# Minibinder edits against a DUF6593 domain-containing protein from Marasmiaceae

Target sequence: MKLTLSGDHLNSTYADESGRVLYKVHTTSTLPGGSTTVTKLLPDDIPRREDESGSGCRGDRFAHFARVDWKSYHIFAHGEEIATKKLFRREGWKRHRVFVGEDGKEYKWVLGPRHSELQLNDGSRTQVAKFHQRNILGIFGEKKSAVLEIFPAGETMIDAIMLTFVYVETARRREK

Starting binder: VTEEQLDDIIMVAIMYRRLKKGEEVEGMTEKDFEKIVSWAREVFGEDSESFRFIMEAAAALLRVRLANQ

Backbone model:
Amino acid sequence: MKLTLSGDHLNSTYADESGRVLYKVHTTSTLPGGSTTVTKLLPDDIPRREDESGSGCRGDRFAHFARVDWKSYHIFAHGEEIATKKLFRREGWKRHRVFVGEDGKEYKWVLGPRHSELQLNDGSRTQVAKFHQRNILGIFGEKKSAVLEIFPAGETMIDAIMLTFVYVETARRREK
Amino acid sequence: VTEEQLDDIIMVAIMYRRLKKGEEVEGMTEKDFEKIVSWAREVFGEDSESFRFIMEAAAALLRVRLANQ
Repeated sequence: MKLTLSGDHLNSTYADESGRVLYKVHTTSTLPGGSTTVTKLLPDDIPRREDESGSGCRGDRFAHFARVDWKSYHIFAHGEEIATKKLFRREGWKRHRVFVGEDGKEYKWVLGPRHSELQLNDGSRTQVAKFHQRNILGIFGEKKSAVLEIFPAGETMIDAIMLTFVYVETARRREK
Repeated sequence: VTEEQLDDIIMVAIMYRRLKKGEEVEGMTEKDFEKIVSWAREVFGEDSESFRFIMEAAAALLRVRLANQ
């Protein structure tokens, strides 16, 4: 699965290959530090107003999923608050971030100079997700939107990928 | 030459710049250092200015690790 970004990773919609927006990410620029809010697409089984029938006004609805506070470095999700220092363990000289998924397995964000890539942390290096930045350095003037690629191993944990990605991609960019 | 080799060499330069700024870095183990030296030799050649720079950077990161033990 590929999620196409409409903008940068902190102010963007994240749309699937059909063009349906699954996540919206918004960041305040309010000093000091600001916050990032992630909203998630609600299931279609929620009733809609009948007076909109026949007009084609079938809008998708979004609910609060998570918030990252850049002053305190805390994440708020699922009615819980956790410090990013408790969520992530640093591993190695390359600024890797390791977290434990809901399945009890360890996952490692590899924070490279050009990419953030999520792998299983079990020696297999199985790809779970990969972020492809917008290609602005202009291979022949072609402009591509940024893409968050989710591999088959990550298709059952897209929420966790989104939550951890918002934080770690910011860290990758700030630590250059 | 692989993308991984190039990315790791670039990361050495990034971490060295952070170290020179006085920022906290983890540093390299001896195994990390040997791997980087081998890859830099393959990419640049032993007689290059680029190889010497990466060697200097990696050695500094190794010293950070040793000093924290």

All structures and outcomes here come from computational prediction, and none has been confirmed by experiment.

## D7T + M15V + D32H

This variant is predicted to bind far worse than the starting design, which remains the incumbent. In the incumbent's first helix, D7 packs against target P113 and forms a salt bridge with R114, while M15 lies against target W93, K94 and R95. D32, in the second helix, also touches W93. Threonine lacks the charge and valine the reach, but the variant has no reliable pose, so the cause stays open.

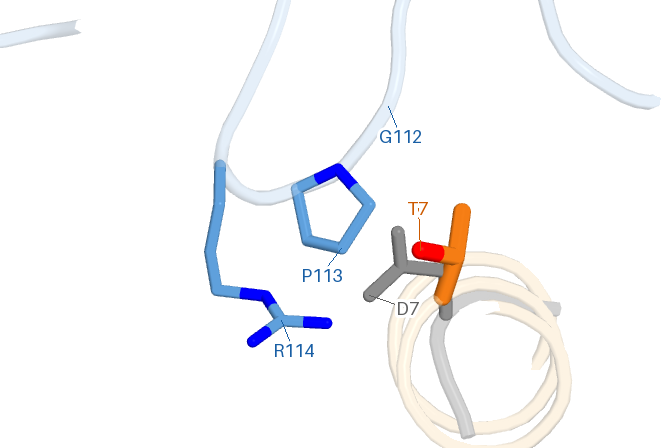
D7T overlaid on the earlier pose near target G112, P113 and R114, with the old side chain gray, the new one orange and target residues blue. Throughout, dashed lines are the polar contacts of just the one model drawn; the text counts only contacts that most of the models share.

## D8R + I14K

The pair makes a much poorer predicted binder. Binder D8 packs against target K94 and pairs with its charge, while I14 only grazes target P113 and E175. No dependable pose emerges, though repulsion between the new arginine and K94 is a plausible cost.

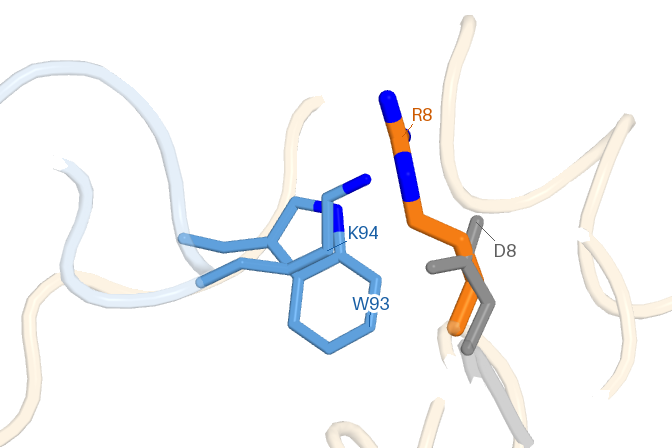
D8R overlaid on the earlier pose, with target W93 and K94.

## E4L + D32N

By the score, this variant is far inferior, and its placement is uncertain. Leucine cannot keep the salt bridge from E4, early in the first helix, to target R125. Asparagine preserves the size of D32 beside target W93 but removes its charge. Either edit could be responsible.

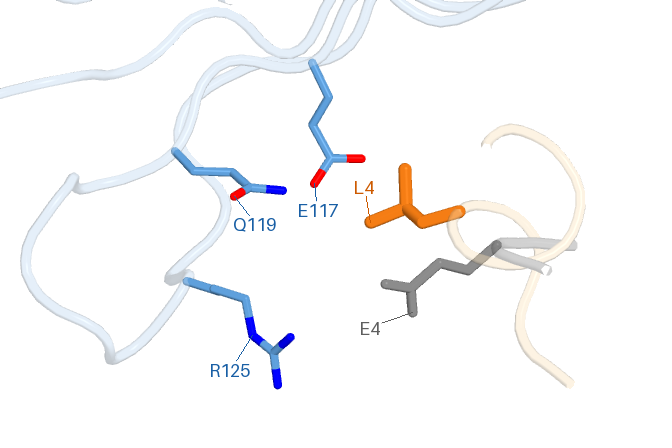
E4L with target E117, Q119 and R125.

## E4D + D8N + E26M

These edits are predicted to bind worse. The shorter D4 loses steady contact with target R125, and N8 keeps only a hydrogen bond to target K94. In the binder's loop, M26 rests on target G92 where E26 paired with R90. Each edit gives up a salt bridge, which probably outweighs the replacement contacts.

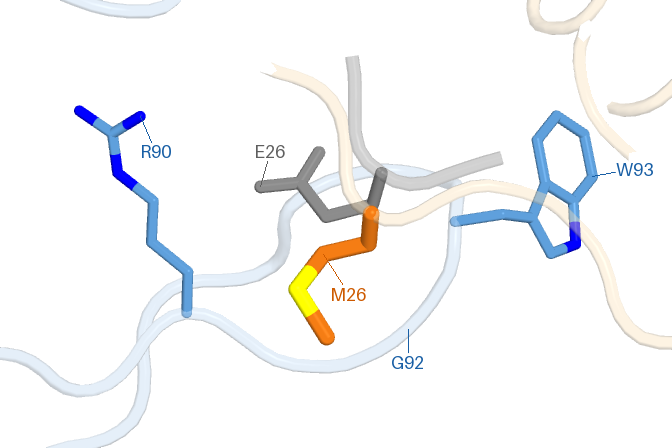
E26M with target R90, G92 and W93.

## E26D + D32G

Predicted binding is far worse, with no trustworthy pose. Aspartate may be too short to reach target R90 as E26 does. Glycine removes the side chain that touches target W93 and may loosen the second helix. All three variants that replace D32 fare very poorly, though each carries other edits.

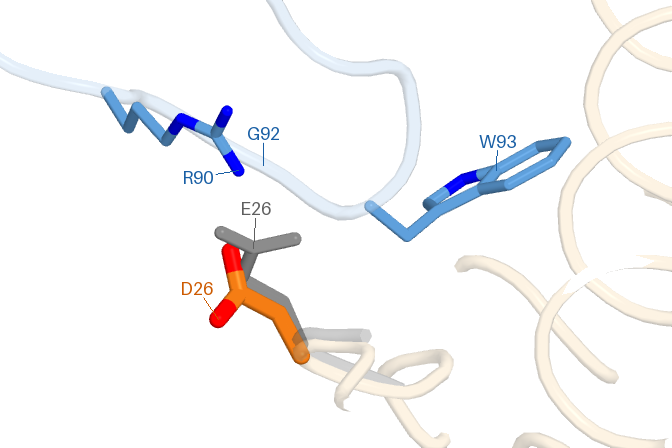
E26D overlaid on the earlier pose, with target R90, G92 and W93.

## E49P + N68Q

This variant is a better predicted binder and becomes the incumbent. Both positions lie in the third helix and have no steady target contact before or after. Binder R18 gains packing against target K176, so the benefit may be indirect, but the contacts do not show how it arises.

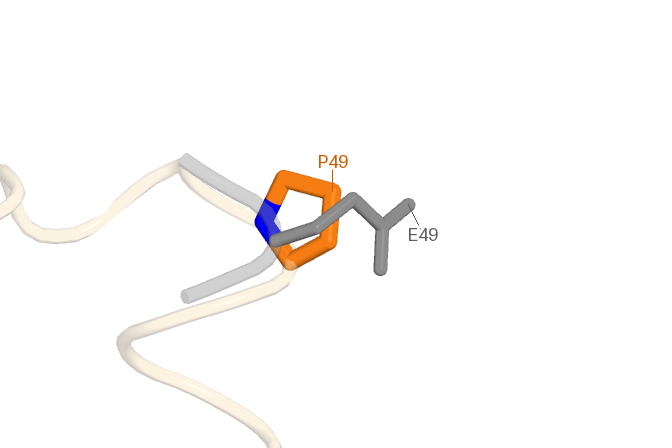
E49P, with no target residue close enough to be drawn.

## V12Y + R18L

The combination is far inferior by the score and cannot be placed with confidence. Binder V12 sits against target W93, where tyrosine may be too bulky. R18, despite lying near the like charge of target R95, packs against target E175 and K176 and hydrogen-bonds to the E175 backbone. A leucine side chain cannot make that bond.

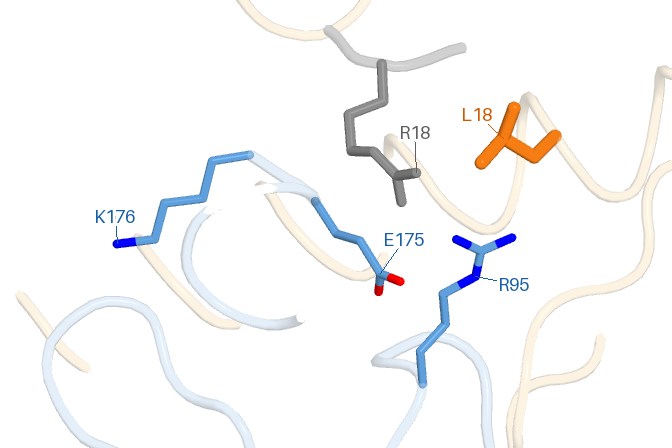
R18L overlaid on the earlier pose, with target R95, E175 and K176.

## I10E + W39Y + L62K

This variant is predicted to bind better, and all three edits carry forward. In the first helix, E10 keeps isoleucine's packing on target P113 and adds a salt bridge to R114: glutamate offers both a short hydrocarbon stem and a charged tip. Positions 39 and 62 have no steady target contact either way, and binder D8 loses its packing on target K94. The new bridge is the likeliest benefit, though it is not tested alone.

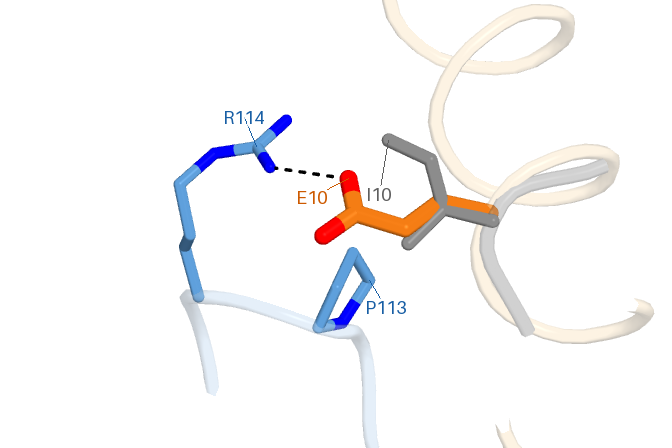
I10E with target P113 and R114.

## V12A + E23K + M55Y

Superior by the score, this variant takes over as the incumbent. A12 still touches target W93, while loop position 23 and third-helix position 55 remain without steady contact. Binder E24 gains a salt bridge to target R90, and E26 gains one to R95, although M15 loses its packing on target K94. The smaller alanine may let the surfaces settle differently, or K23 may reshape the loop.

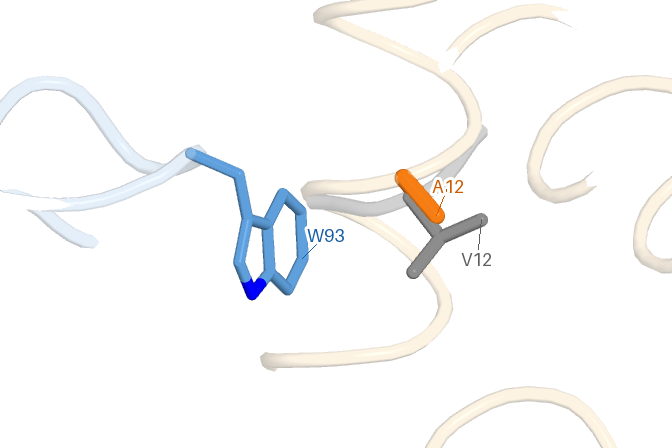
V12A with target W93.

## E10L + R18M + I36L

The result is a far poorer predicted binder. L10 still packs on target P113 but has no bridge to R114. M18 stays against target E175 and removes the like-charge pairing with R95, while L36, in the second helix, keeps touching target W93. Binder E24 also loses its R90 bridge and its backbone hydrogen bond to R95. Retained packing apparently cannot make up for the lost polar contacts.

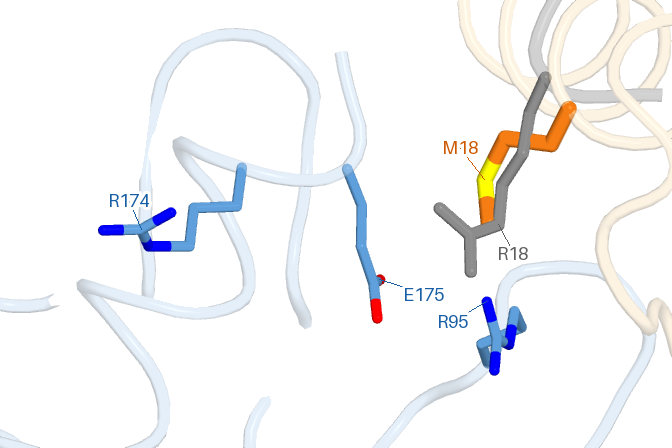
R18M with target R95, R174 and E175.

## A12V + R18E

This variant is predicted to bind much worse. V12 touches target W93 as alanine does. E18 trades arginine's contact with target E175 for packing and a salt bridge with R174, and escapes the like charge of R95. However, binder E24 loses its bridge to target R90. Either the larger valine or the charge reversal may unsettle the loop.

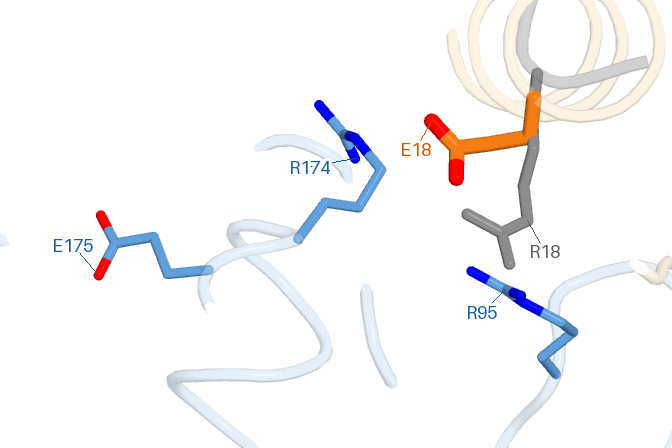
R18E with target R95, R174 and E175.

## E4D + I14M + E24A

By the score, this variant is inferior. M14 packs on target P113 and K176, as the incumbent's I14 does. D4 again loses the link to target R125, and A24 keeps the backbone hydrogen bond to target R95 but cannot pair with R90. The two missing salt bridges are the likely cost.

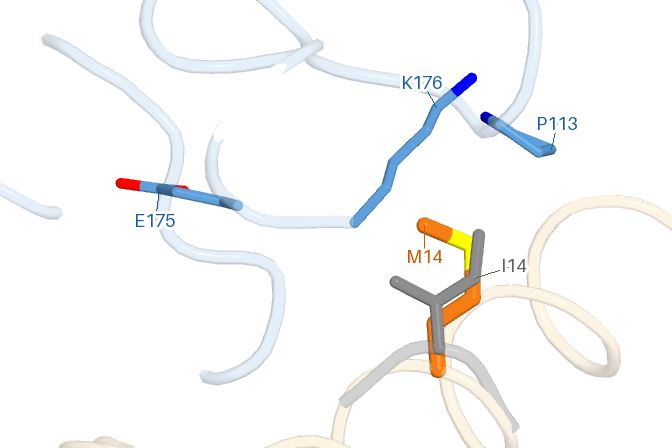
I14M with target P113, E175 and K176.

## E10P + E24D + G27L

Predicted binding is much worse, and no credible pose is found. Proline removes the E10 charge facing target R114 and may kink the first helix. Aspartate shortens the reach of E24 toward target R90. Leucine replaces a loop glycine that just brushes target W93, possibly restricting the backbone.

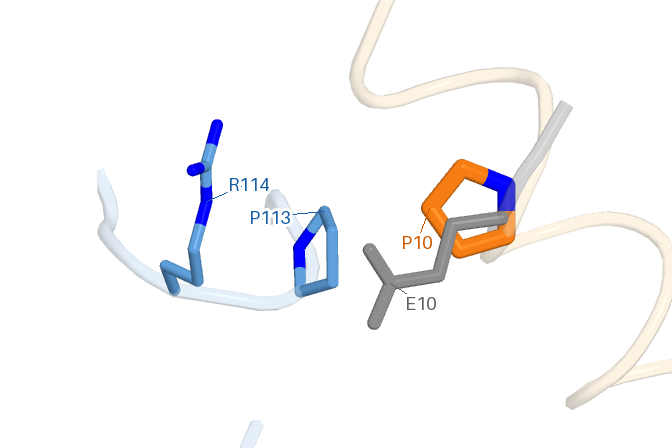
E10P with target P113 and R114.

## M15Y + E24D + V25E

This variant is a much poorer predicted binder. Y15 keeps methionine's packing on target W93 and R95 and adds packing and a backbone hydrogen bond with K94. E25 forms a salt bridge with R95, which valine scarcely reached. Yet D24 keeps only its backbone bond to R95, losing target R90. Binder E26 loses its R95 bridge, and I14 comes off target P113. The new contacts seem to displace more useful ones.

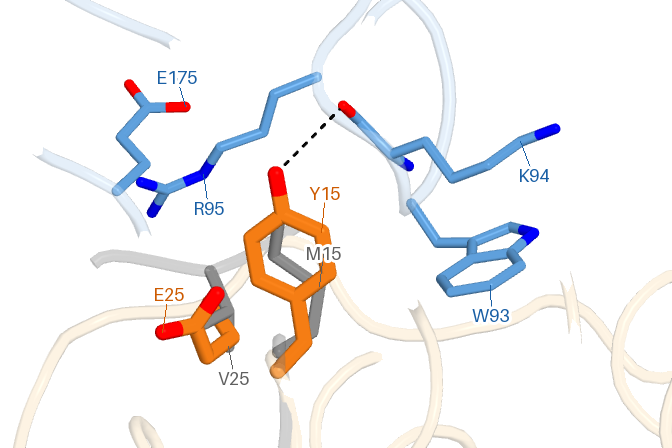
M15Y and V25E with target W93, K94, R95 and E175.

## E4D + A12R + M28V

The variant is far inferior by the score, with no reliable placement. In the incumbent, both A12 and the loop's M28 touch target W93. Arginine may crowd that spot and adds positive charge near a basic surface, while valine may fall short of the ring. D4 probably misses target R125 again.

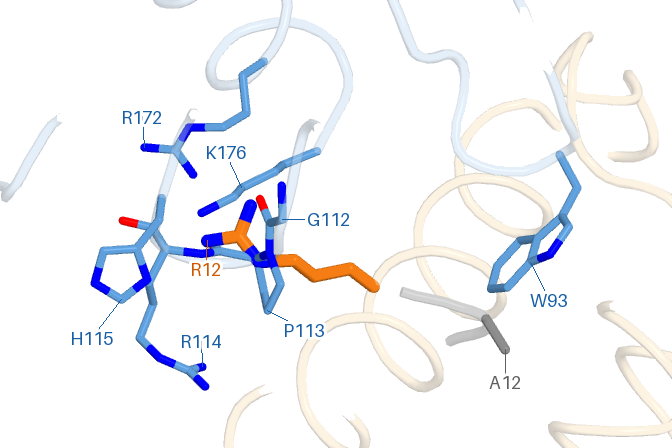
A12R overlaid on the earlier pose, with target residues including W93, P113 and R114.

## What the predictions favor

The best design is the last incumbent: VTEEQLDDIEMAAIMYRRLKKGKEVEGMTEKDFEKIVSYAREVFGEDSPSFRFIYEAAAALKRVRLAQQ

It carries I10E + V12A + E23K + W39Y + E49P + M55Y + L62K + N68Q and is predicted to bind far better than the start, with a confidently modelled interface.

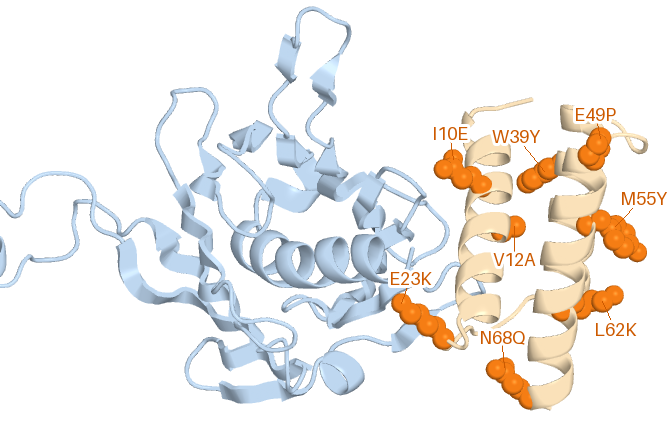
The final complex, with the target pale blue, the binder pale orange and side chains that differ from the start as orange spheres.

The predictions favor close packing around target W93 and P113. Binder M11 spans both, A12, M15, M28, D32 and I36 surround W93, and I14 rests on P113. Position 12 appears to suit a small side chain, and positions 15 and 28 a flexible methionine.

Around that center, they favor acidic binder residues facing the target's basic ones: E4 with R125, D7 and E10 with R114, D8 with K94, E24 with R90, and E26 with R95. Length seems to matter, since aspartate at 4 or 24 misses glutamate's salt bridge. R18 is worth keeping against target E175 despite nearby R95, as every variant replacing it fares far worse.

The predictions discourage shortening or neutralizing these acids, adding bulk at 12 or 15, placing proline within the first helix, and replacing D32. Because every variant combines edits, these preferences remain inferences.